# Reading a nanobody's interface with SdhE

The target is SdhE, an FAD assembly factor from Gammaproteobacteria: MSIRPEPSKLRWRCRRGTKELDTLTERYLDDHYAAASLAEQCAFAQLLELQDPELYKILTREHVPDDALVKSIVEKINQT

The starting binder is a nanobody (VHH): EVQLVESGGGLVQAGGSLRLSCVASGITDSMKMMAWYRQPPGNERDWVATIFYEFLNYADSVKGRFTVSRDNAKNTLYLQMNSLEPEDTATYYCWDFTNAIWGQGTLVTVSS

Predicted complex (target, then binder):
């Protein structure tokens, strides 16, 4: 039984209608998701369920929860 | 070793309510990231709700009807289910993101 989020479904959730959010979330999905641990993959899927204002604050480092999984995602998303 | 045990399932009529509990053992500090999933008969396990630090996330099908919460002193995750529908019939599982483990599940049956 697999809870590993399907990349195609996540890509759908990356389409927020905000160019910056779309770019940041799709970059993680393209560049980092496949190599991430199951826990990080699930955490990313949960970040995508947040409302746009909250997600934006997290991904742009305005407010990052003190959690190693979320910090890892934010760091990877902000790599060029 | 961490173990998760769900309880509170049963038979309820449509429109009714149930509260599920998931007790975690072997966890030393807090329950930072946990979720409820459900498996309807003959189907795959679907996501229901998550506590993710200070955030609460819900599947669209349960928003406004279900509430996830936790009591860190009791190491217990709850799912309050209101306005239940026959489509909510499933075995409900809790999931701990940190330890990547499932509970054994608790069956909820909603009759029309």
């Amino acid at each position: 039984m697999s809870i590993r989020p399907e990349p195609s479904k996540l890509r759908w959730r990356c389409r927020r209608g905000t160019k910056e959010l779309d770019t940041l979330t799709e970059r993680y999905l393209d560049d980092h998701y496949a190599a991430a641990s199951l826990a990080e993959q699930c955490a990313f899927a949960q970040l995508l369920e947040l409302q746009d204002p909250e997600l934006y604050k997290i991904l742009t480092r305005e407010h990052v929860p003190d959690d190693a999984l979320v910090k890892s995602i934010v760091e990877k998303i902000n790599q060029t | 070793e961490v173990q998760l045990v769900e309880s509170g399932g049963g038979l309820v009529q449509a429109g009714g309510s149930l509260r599920l509990s998931c007790v975690a053992s072997g966890i030393t500090d807090s329950m930072k990231m946990m979720a409820w999933y459900r498996q309807p008969p003959g189907n795959e396990r679907d996501w229901v709700a998550t506590i993710f630090y200070e955030f609460l996330n819900y599947a669209d099908s349960v928003k406004g009807r279900f509430t996830v919460s936790r009591d860190n002193a009791k190491n217990t995750l709850y799912l309050q289910m209101n306005s239940l529908e026959p489509e909510d019939t499933a075995t409900y599982y809790c999931w701990d993101f940190t330890n990547a483990i499932w509970g054994q599940g608790t069956l909820v049956t909603v009759s029309s």

The nanobody sits against a target helix bearing L38, C42, Q46 and E49, while its CDR2 loop reaches toward target I58 and the loop from H63 to D67. Residues are numbered sequentially along each chain, not by an antibody scheme. All structures and binding effects here come from computation, not experiment.

Every mutation is in the nanobody, and each mutant is compared with the working design, the best one so far.

## Around the Q46 helix

N57, in CDR2, hydrogen-bonds to both the side chain and backbone of target Q46 and rests against E49. Which way does affinity move with N57D?

Downward, by prediction, and no reliable pose emerges. Aspartate gives up the amide's hydrogen-bond donor and brings negative charge near target E49; either could hurt. N57 stays.

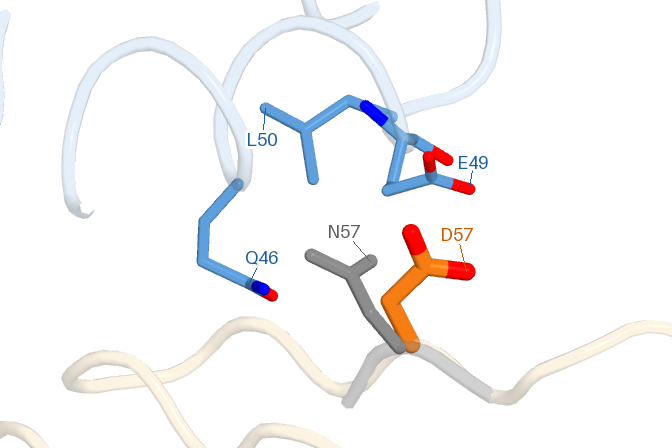
N57D laid onto the earlier pose near target Q46, E49 and L50, with the old side chain gray, the new one orange and target residues blue. In every panel, a dashed line is a polar contact in that particular model; the text counts only contacts that most of the models share.

M33, in CDR1, leans on target L69. How does M33F look for binding?

Unremarkable: predicted binding is about the same. The ring keeps target L69 and adds A43 and Q46, but the extra contact brings no evident benefit, so M33 remains.

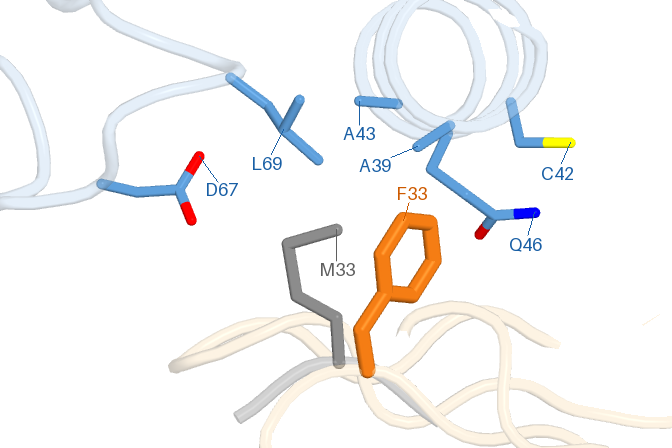
M33F with target A43, Q46, D67 and L69.

In CDR3, F97 lies against target C42 and Q46, while A100 has no lasting partner. Does F97T/A100T favour or disfavour binding?

It favours binding in the model, and both mutations enter the working design. The pose shifts: T97 touches target C42 and A43 and hydrogen-bonds to Q46, while T100 meets L38, A39 and C42. The nanobody loses some contacts but gains hydrogen bonds from its M34 backbone to target Q46 and from Y37 to target E49, plus a salt bridge from E44 to target K9. Compact threonines may seat CDR3 better against the helix, though neither can be credited alone.

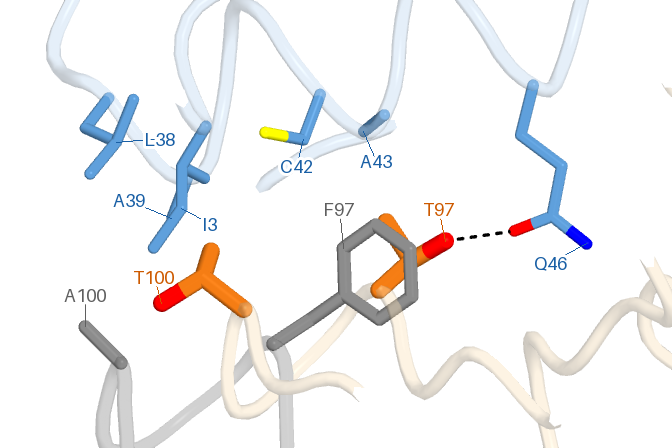
F97T/A100T with target L38, A39, C42, A43 and Q46.

## CDR2 and its neighbours

Y53, in CDR2, touches target P65 and D67 and hydrogen-bonds to the latter. Does Y53W make the nanobody bind better?

Yes, predicted binding goes up, and W53 is kept. It spans target P65, D66 and D67, and nanobody E54 now rests on target H63. The broader indole probably covers this loop more fully.

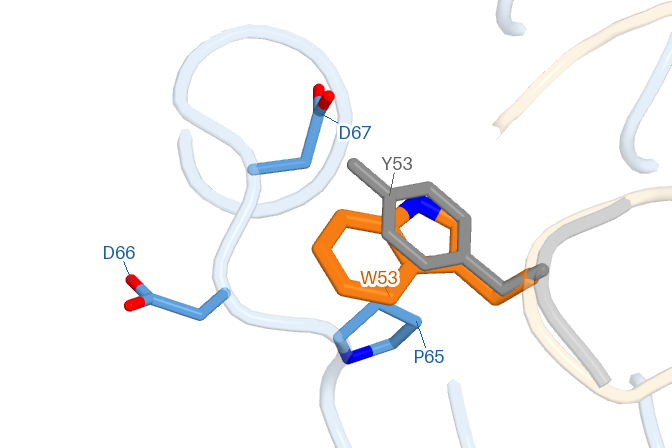
Y53W with target P65, D66 and D67.

N57 now hydrogen-bonds to the backbone of target E49 and touches Q51. How does N57Y alter recognition of the target?

Modelled recognition worsens sharply, so N57 is retained. Tyrosine lies on target E49 and L50 without the backbone bond, and hydrogen bonds from nanobody M34, Y37 and W47 disappear too. A bulky ring seems a poor substitute for a short amide here.

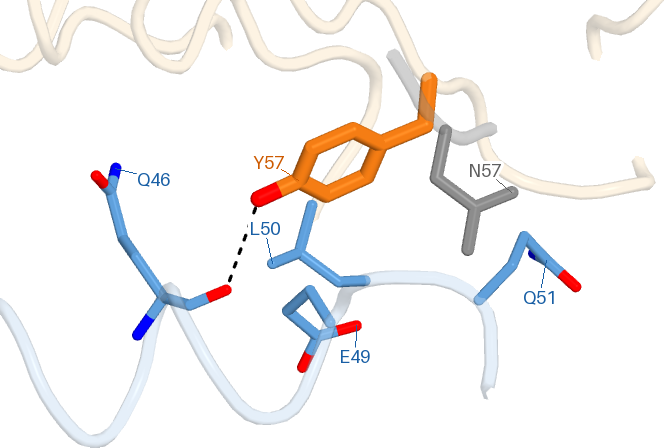
N57Y with target Q46, E49, L50 and Q51.

F52, in CDR2, contacts target Q46, L47, L50 and V70; T97 touches target C42 and A43 and bonds to Q46. Where does F52V/T97Y send affinity?

Steeply downward, by prediction, with no dependable pose, and the pair is dropped. Valine may underfill the hydrophobic patch, or tyrosine may crowd the helix; this mutant cannot tell us which.

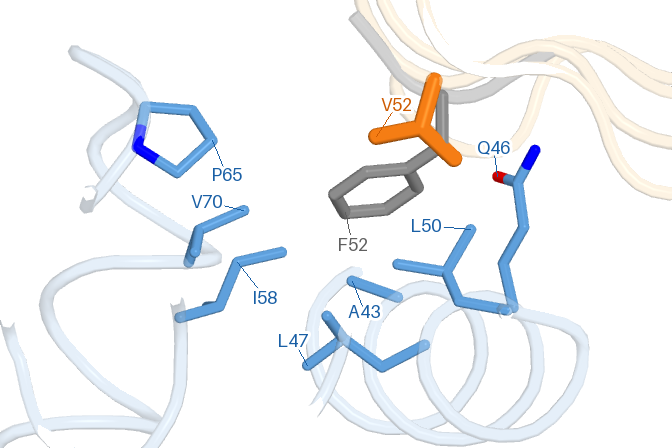
F52V laid onto the earlier pose, with target Q46, L47, L50 and V70.

N57 and T97 hydrogen-bond to the target's E49 backbone and Q46, respectively. How does N57E/T97K look?

Very poor: predicted binding deteriorates greatly and the model cannot place the nanobody with confidence. Both residues become longer and charged, with glutamate near acidic target E49 and lysine facing uncharged C42 and A43. Either could be responsible, and neither is kept.

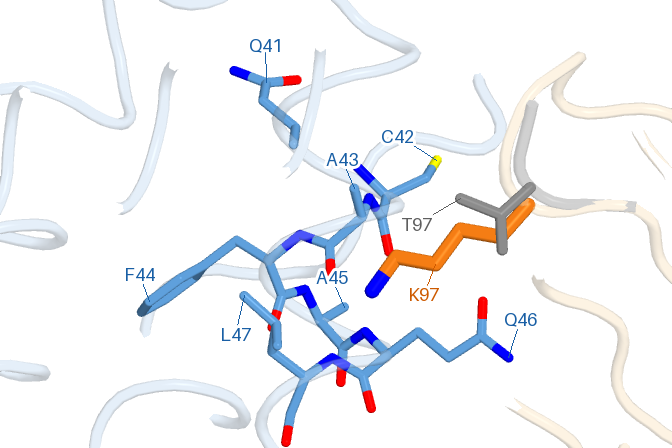
T97K laid onto the earlier pose, with target C42, A43 and Q46.

In the current working design, M33 touches target D67. Does M33F favour binding in this setting?

It strongly disfavours predicted binding and is set aside. F33 contacts target A43 and L69 instead. Nanobody M34, Y37 and W47 lose their hydrogen bonds, while N57 gains one to target Q46. Since this mutation was neutral before, its effect seems to depend on the surrounding residues.

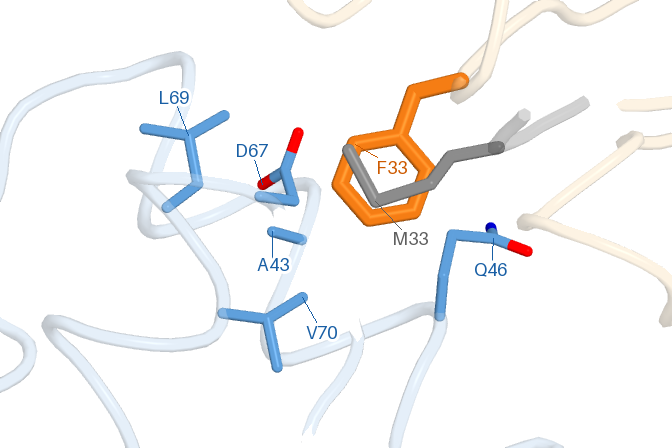
M33F with target A43, Q46, D67, L69 and V70.

F52 sits against target Q46, L47, L50 and V70, while T98, in CDR3, only grazes target A39. Does F52Y/T98S improve binding?

No, it is expected to bind worse, and the working design stands. Y52 leaves target Q46, reaches I58 and D67, and hydrogen-bonds to D67; S98 remains peripheral. A hydroxyl may suit this hydrophobic patch poorly, but the serine's share is unknown.

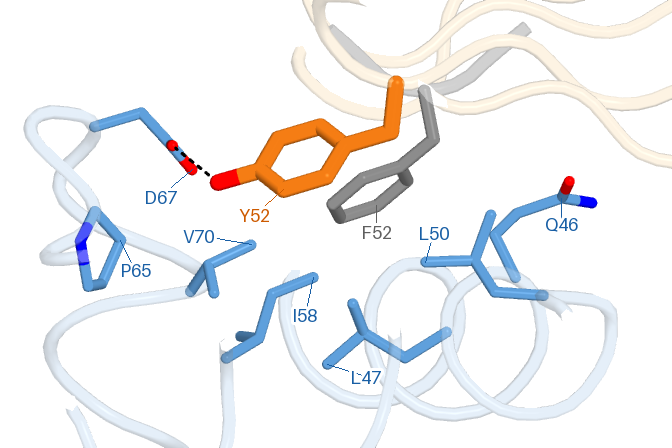
F52Y with target L47, L50, I58, D67 and V70.

With F52 still covering that same patch, how does F52I alter recognition?

Computed recognition improves, and I52 is carried forward. It keeps target Q46, L47 and L50 but releases V70. Nanobody Y37 now bonds to target Q46, and T50 rests on that residue too. A smaller, branched side chain may let the surfaces settle together. The hydrogen bonds from nanobody M34, Y37 and W47 lost in earlier mutants vanish here as well, so their loss alone cannot explain those setbacks.

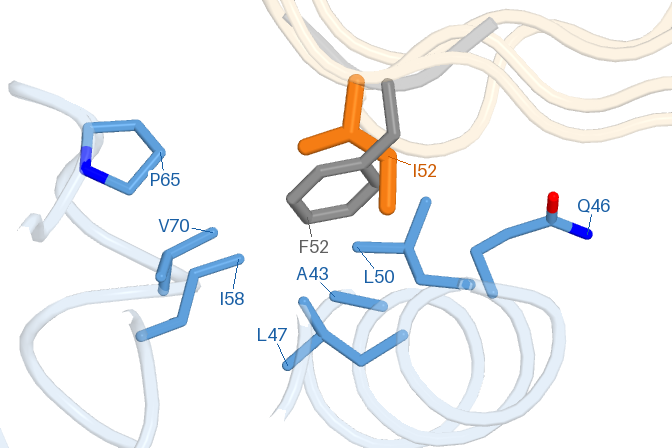
F52I with target Q46, L47, L50 and V70.

## The A39 to Q51 stretch

N57 bonds to the target's E49 backbone and to Q51, while T98 skims target A39 and L69. Which direction does affinity take with N57Q/T98L?

Far downward in the prediction, with no trustworthy pose, so both are discarded. Glutamine preserves the amide but may overreach its partners, although the larger leucine could also be at fault.

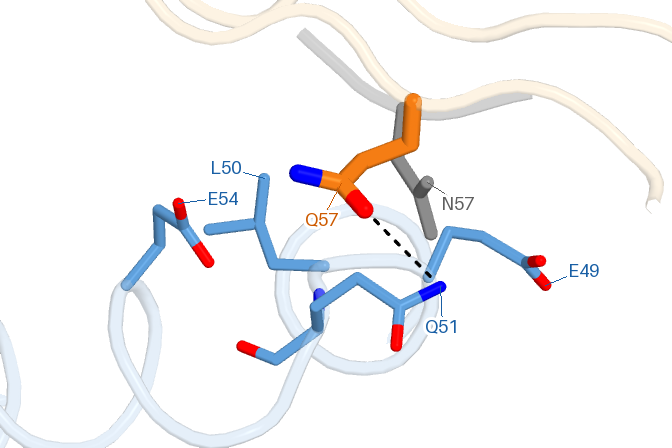
N57Q with target E49, L50, Q51 and E54.

T97 nestles against target C42, A43 and Q46. How does T97G look for binding?

Very poor: modelled binding falls sharply and no convincing pose is found. Glycine removes the side chain and loosens the backbone, probably costing CDR3 its seat on the helix. T97 stays.

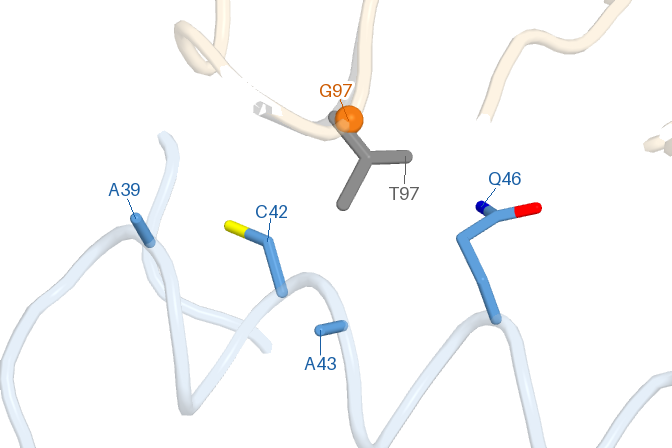
T97G laid onto the earlier pose, with target A39, C42, A43 and Q46.

M33 now touches target A43 and L69, and Y58, in CDR2, has no steady partner. Does M33F/Y58F favour or disfavour binding?

It favours predicted binding, and both mutations join the working design. F33 bridges target A43, Q46, D67 and V70, while F58 still makes no regular contact. The earlier F52I may have made room for the ring, which now reaches the V70 that position 52 vacated. An indirect contribution from Y58F cannot be excluded.

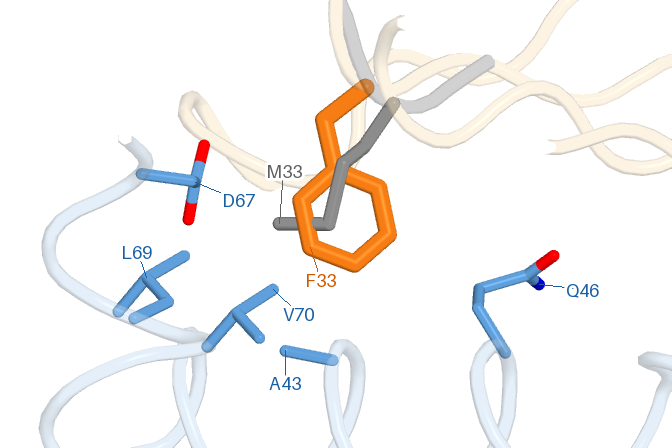
M33F with target A43, Q46, D67, L69 and V70.

N57 touches target L50 alongside its bonds to the E49 backbone and Q51. Does N57D make this version bind better?

No, predicted binding is much worse, and N57 is retained. D57 touches target L50 and Q51 and bonds to the Q51 backbone, but the E49 bond is gone. That fits a need for asparagine's donor group, which a carboxylate lacks.

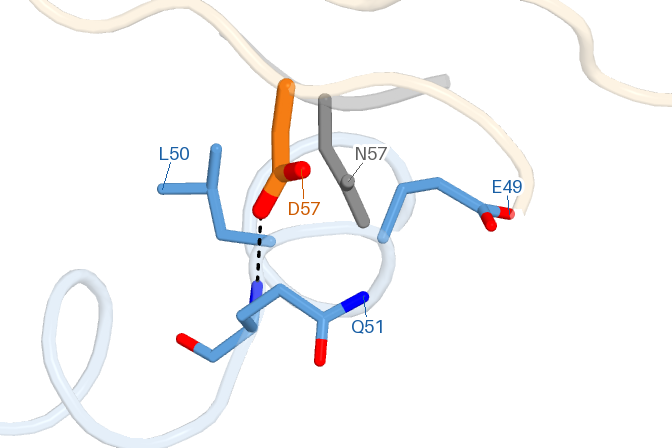
N57D with target E49, L50 and Q51.

## The L47 and L50 patch, and the CDR3 edge

I52 rests on target Q46, L47 and L50. How does I52L alter recognition?

Recognition is predicted to worsen, so isoleucine stays. Leucine contacts target P65 and V70 instead, and nanobody F33 and W53 lose their hold on target D67. The two isomers are alike in size and hydrophobicity, so the branching position probably matters.

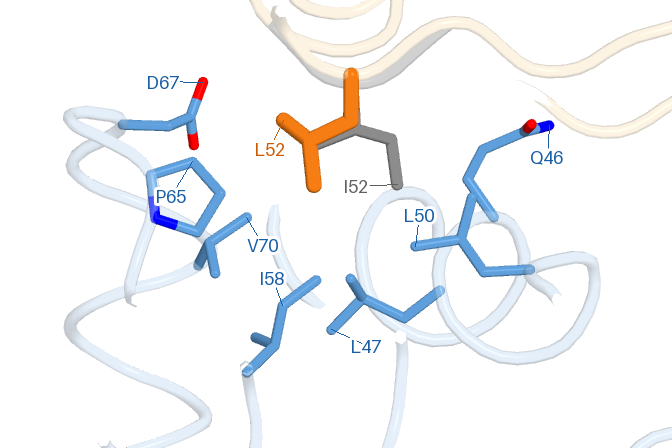
I52L with target Q46, L47, L50, P65 and V70.

Near I52 and its hydrophobic patch, CDR2's F55 spreads across target L50, E54, I58, H63 and P65. Which way does affinity move with I52E/F55M?

Sharply downward, as computed, without a reliable pose; neither mutation is adopted. Burying a charge beside target leucines is probably costly, and methionine lacks the ring's broad face, but the two effects are not separated.

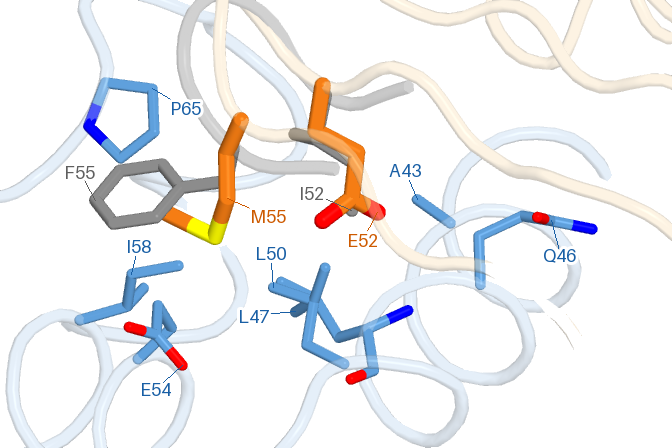
I52E/F55M laid onto the earlier pose, with target Q46, L47, L50, E54, I58 and P65.

T100 lies against target L38 and A39. How does T100D look for binding?

Very poor: predicted binding deteriorates greatly, and T100 remains. Aspartate finds no steady partner and the pose shifts, costing nanobody F33 its contacts with target D67 and V70, and Y37 its bond to target Q46. A new salt bridge from nanobody K32 to target D67 does not compensate. The nonpolar edge of this helix probably disfavours a carboxylate.

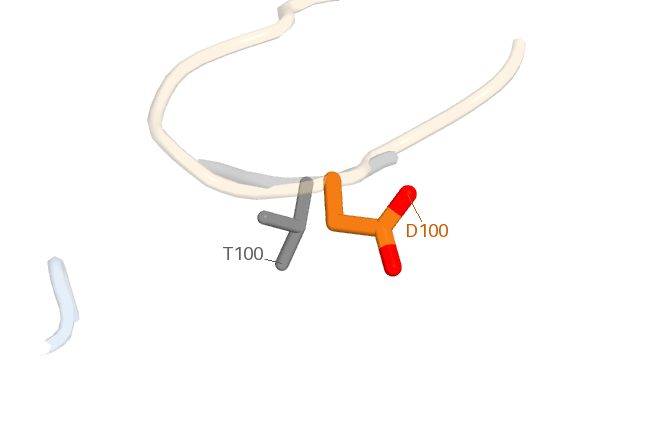
T100D with the old binder laid onto the new pose, and no target residue near enough to be drawn.

## What SdhE asks of a binder

The best design carries M33F/F52I/Y53W/Y58F/F97T/A100T. It has a confidently modelled interface and is predicted to bind far better than the starting nanobody.

Its sequence is: EVQLVESGGGLVQAGGSLRLSCVASGITDSMKFMAWYRQPPGNERDWVATIIWEFLNFADSVKGRFTVSRDNAKNTLYLQMNSLEPEDTATYYCWDTTNTIWGQGTLVTVSS

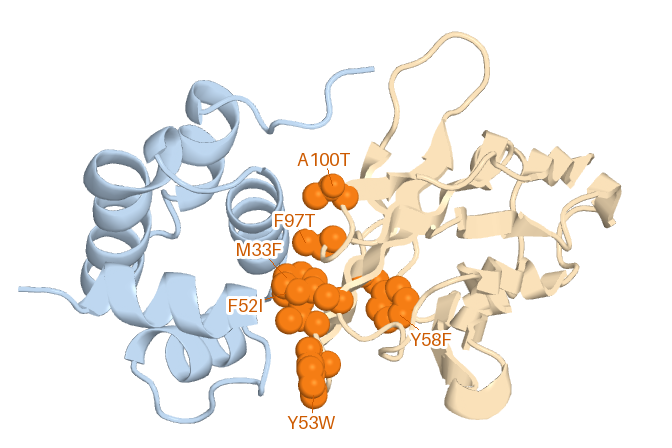
The whole final complex, with the target pale blue, the nanobody pale orange and side chains that differ from the start as orange spheres.

The predictions favour a binder built around target Q46, hydrogen-bonded by nanobody Y37 and T50 and flanked by nonpolar contacts. Of the residues tried at position 52, isoleucine best suits target L47 and L50. Broad aromatic side chains at 53 and 55 cover the target's H63 to D67 loop and nearby I58, although F55 was never changed alone. Phenylalanine at 33 appears in an improved design only alongside I52 and F58.

They also favour a short, neutral amide at nanobody position 57, able to bond to the target's E49 backbone and Q51, and compact threonines at 97 and 100 against the helix from L38 to A43. The changes to avoid are aspartate at 57 or 100, tyrosine at 57, glycine at 97 and leucine at 52. Charge at 52 or 97 and bulk at 97 also look unfavourable, though that evidence comes from paired mutations.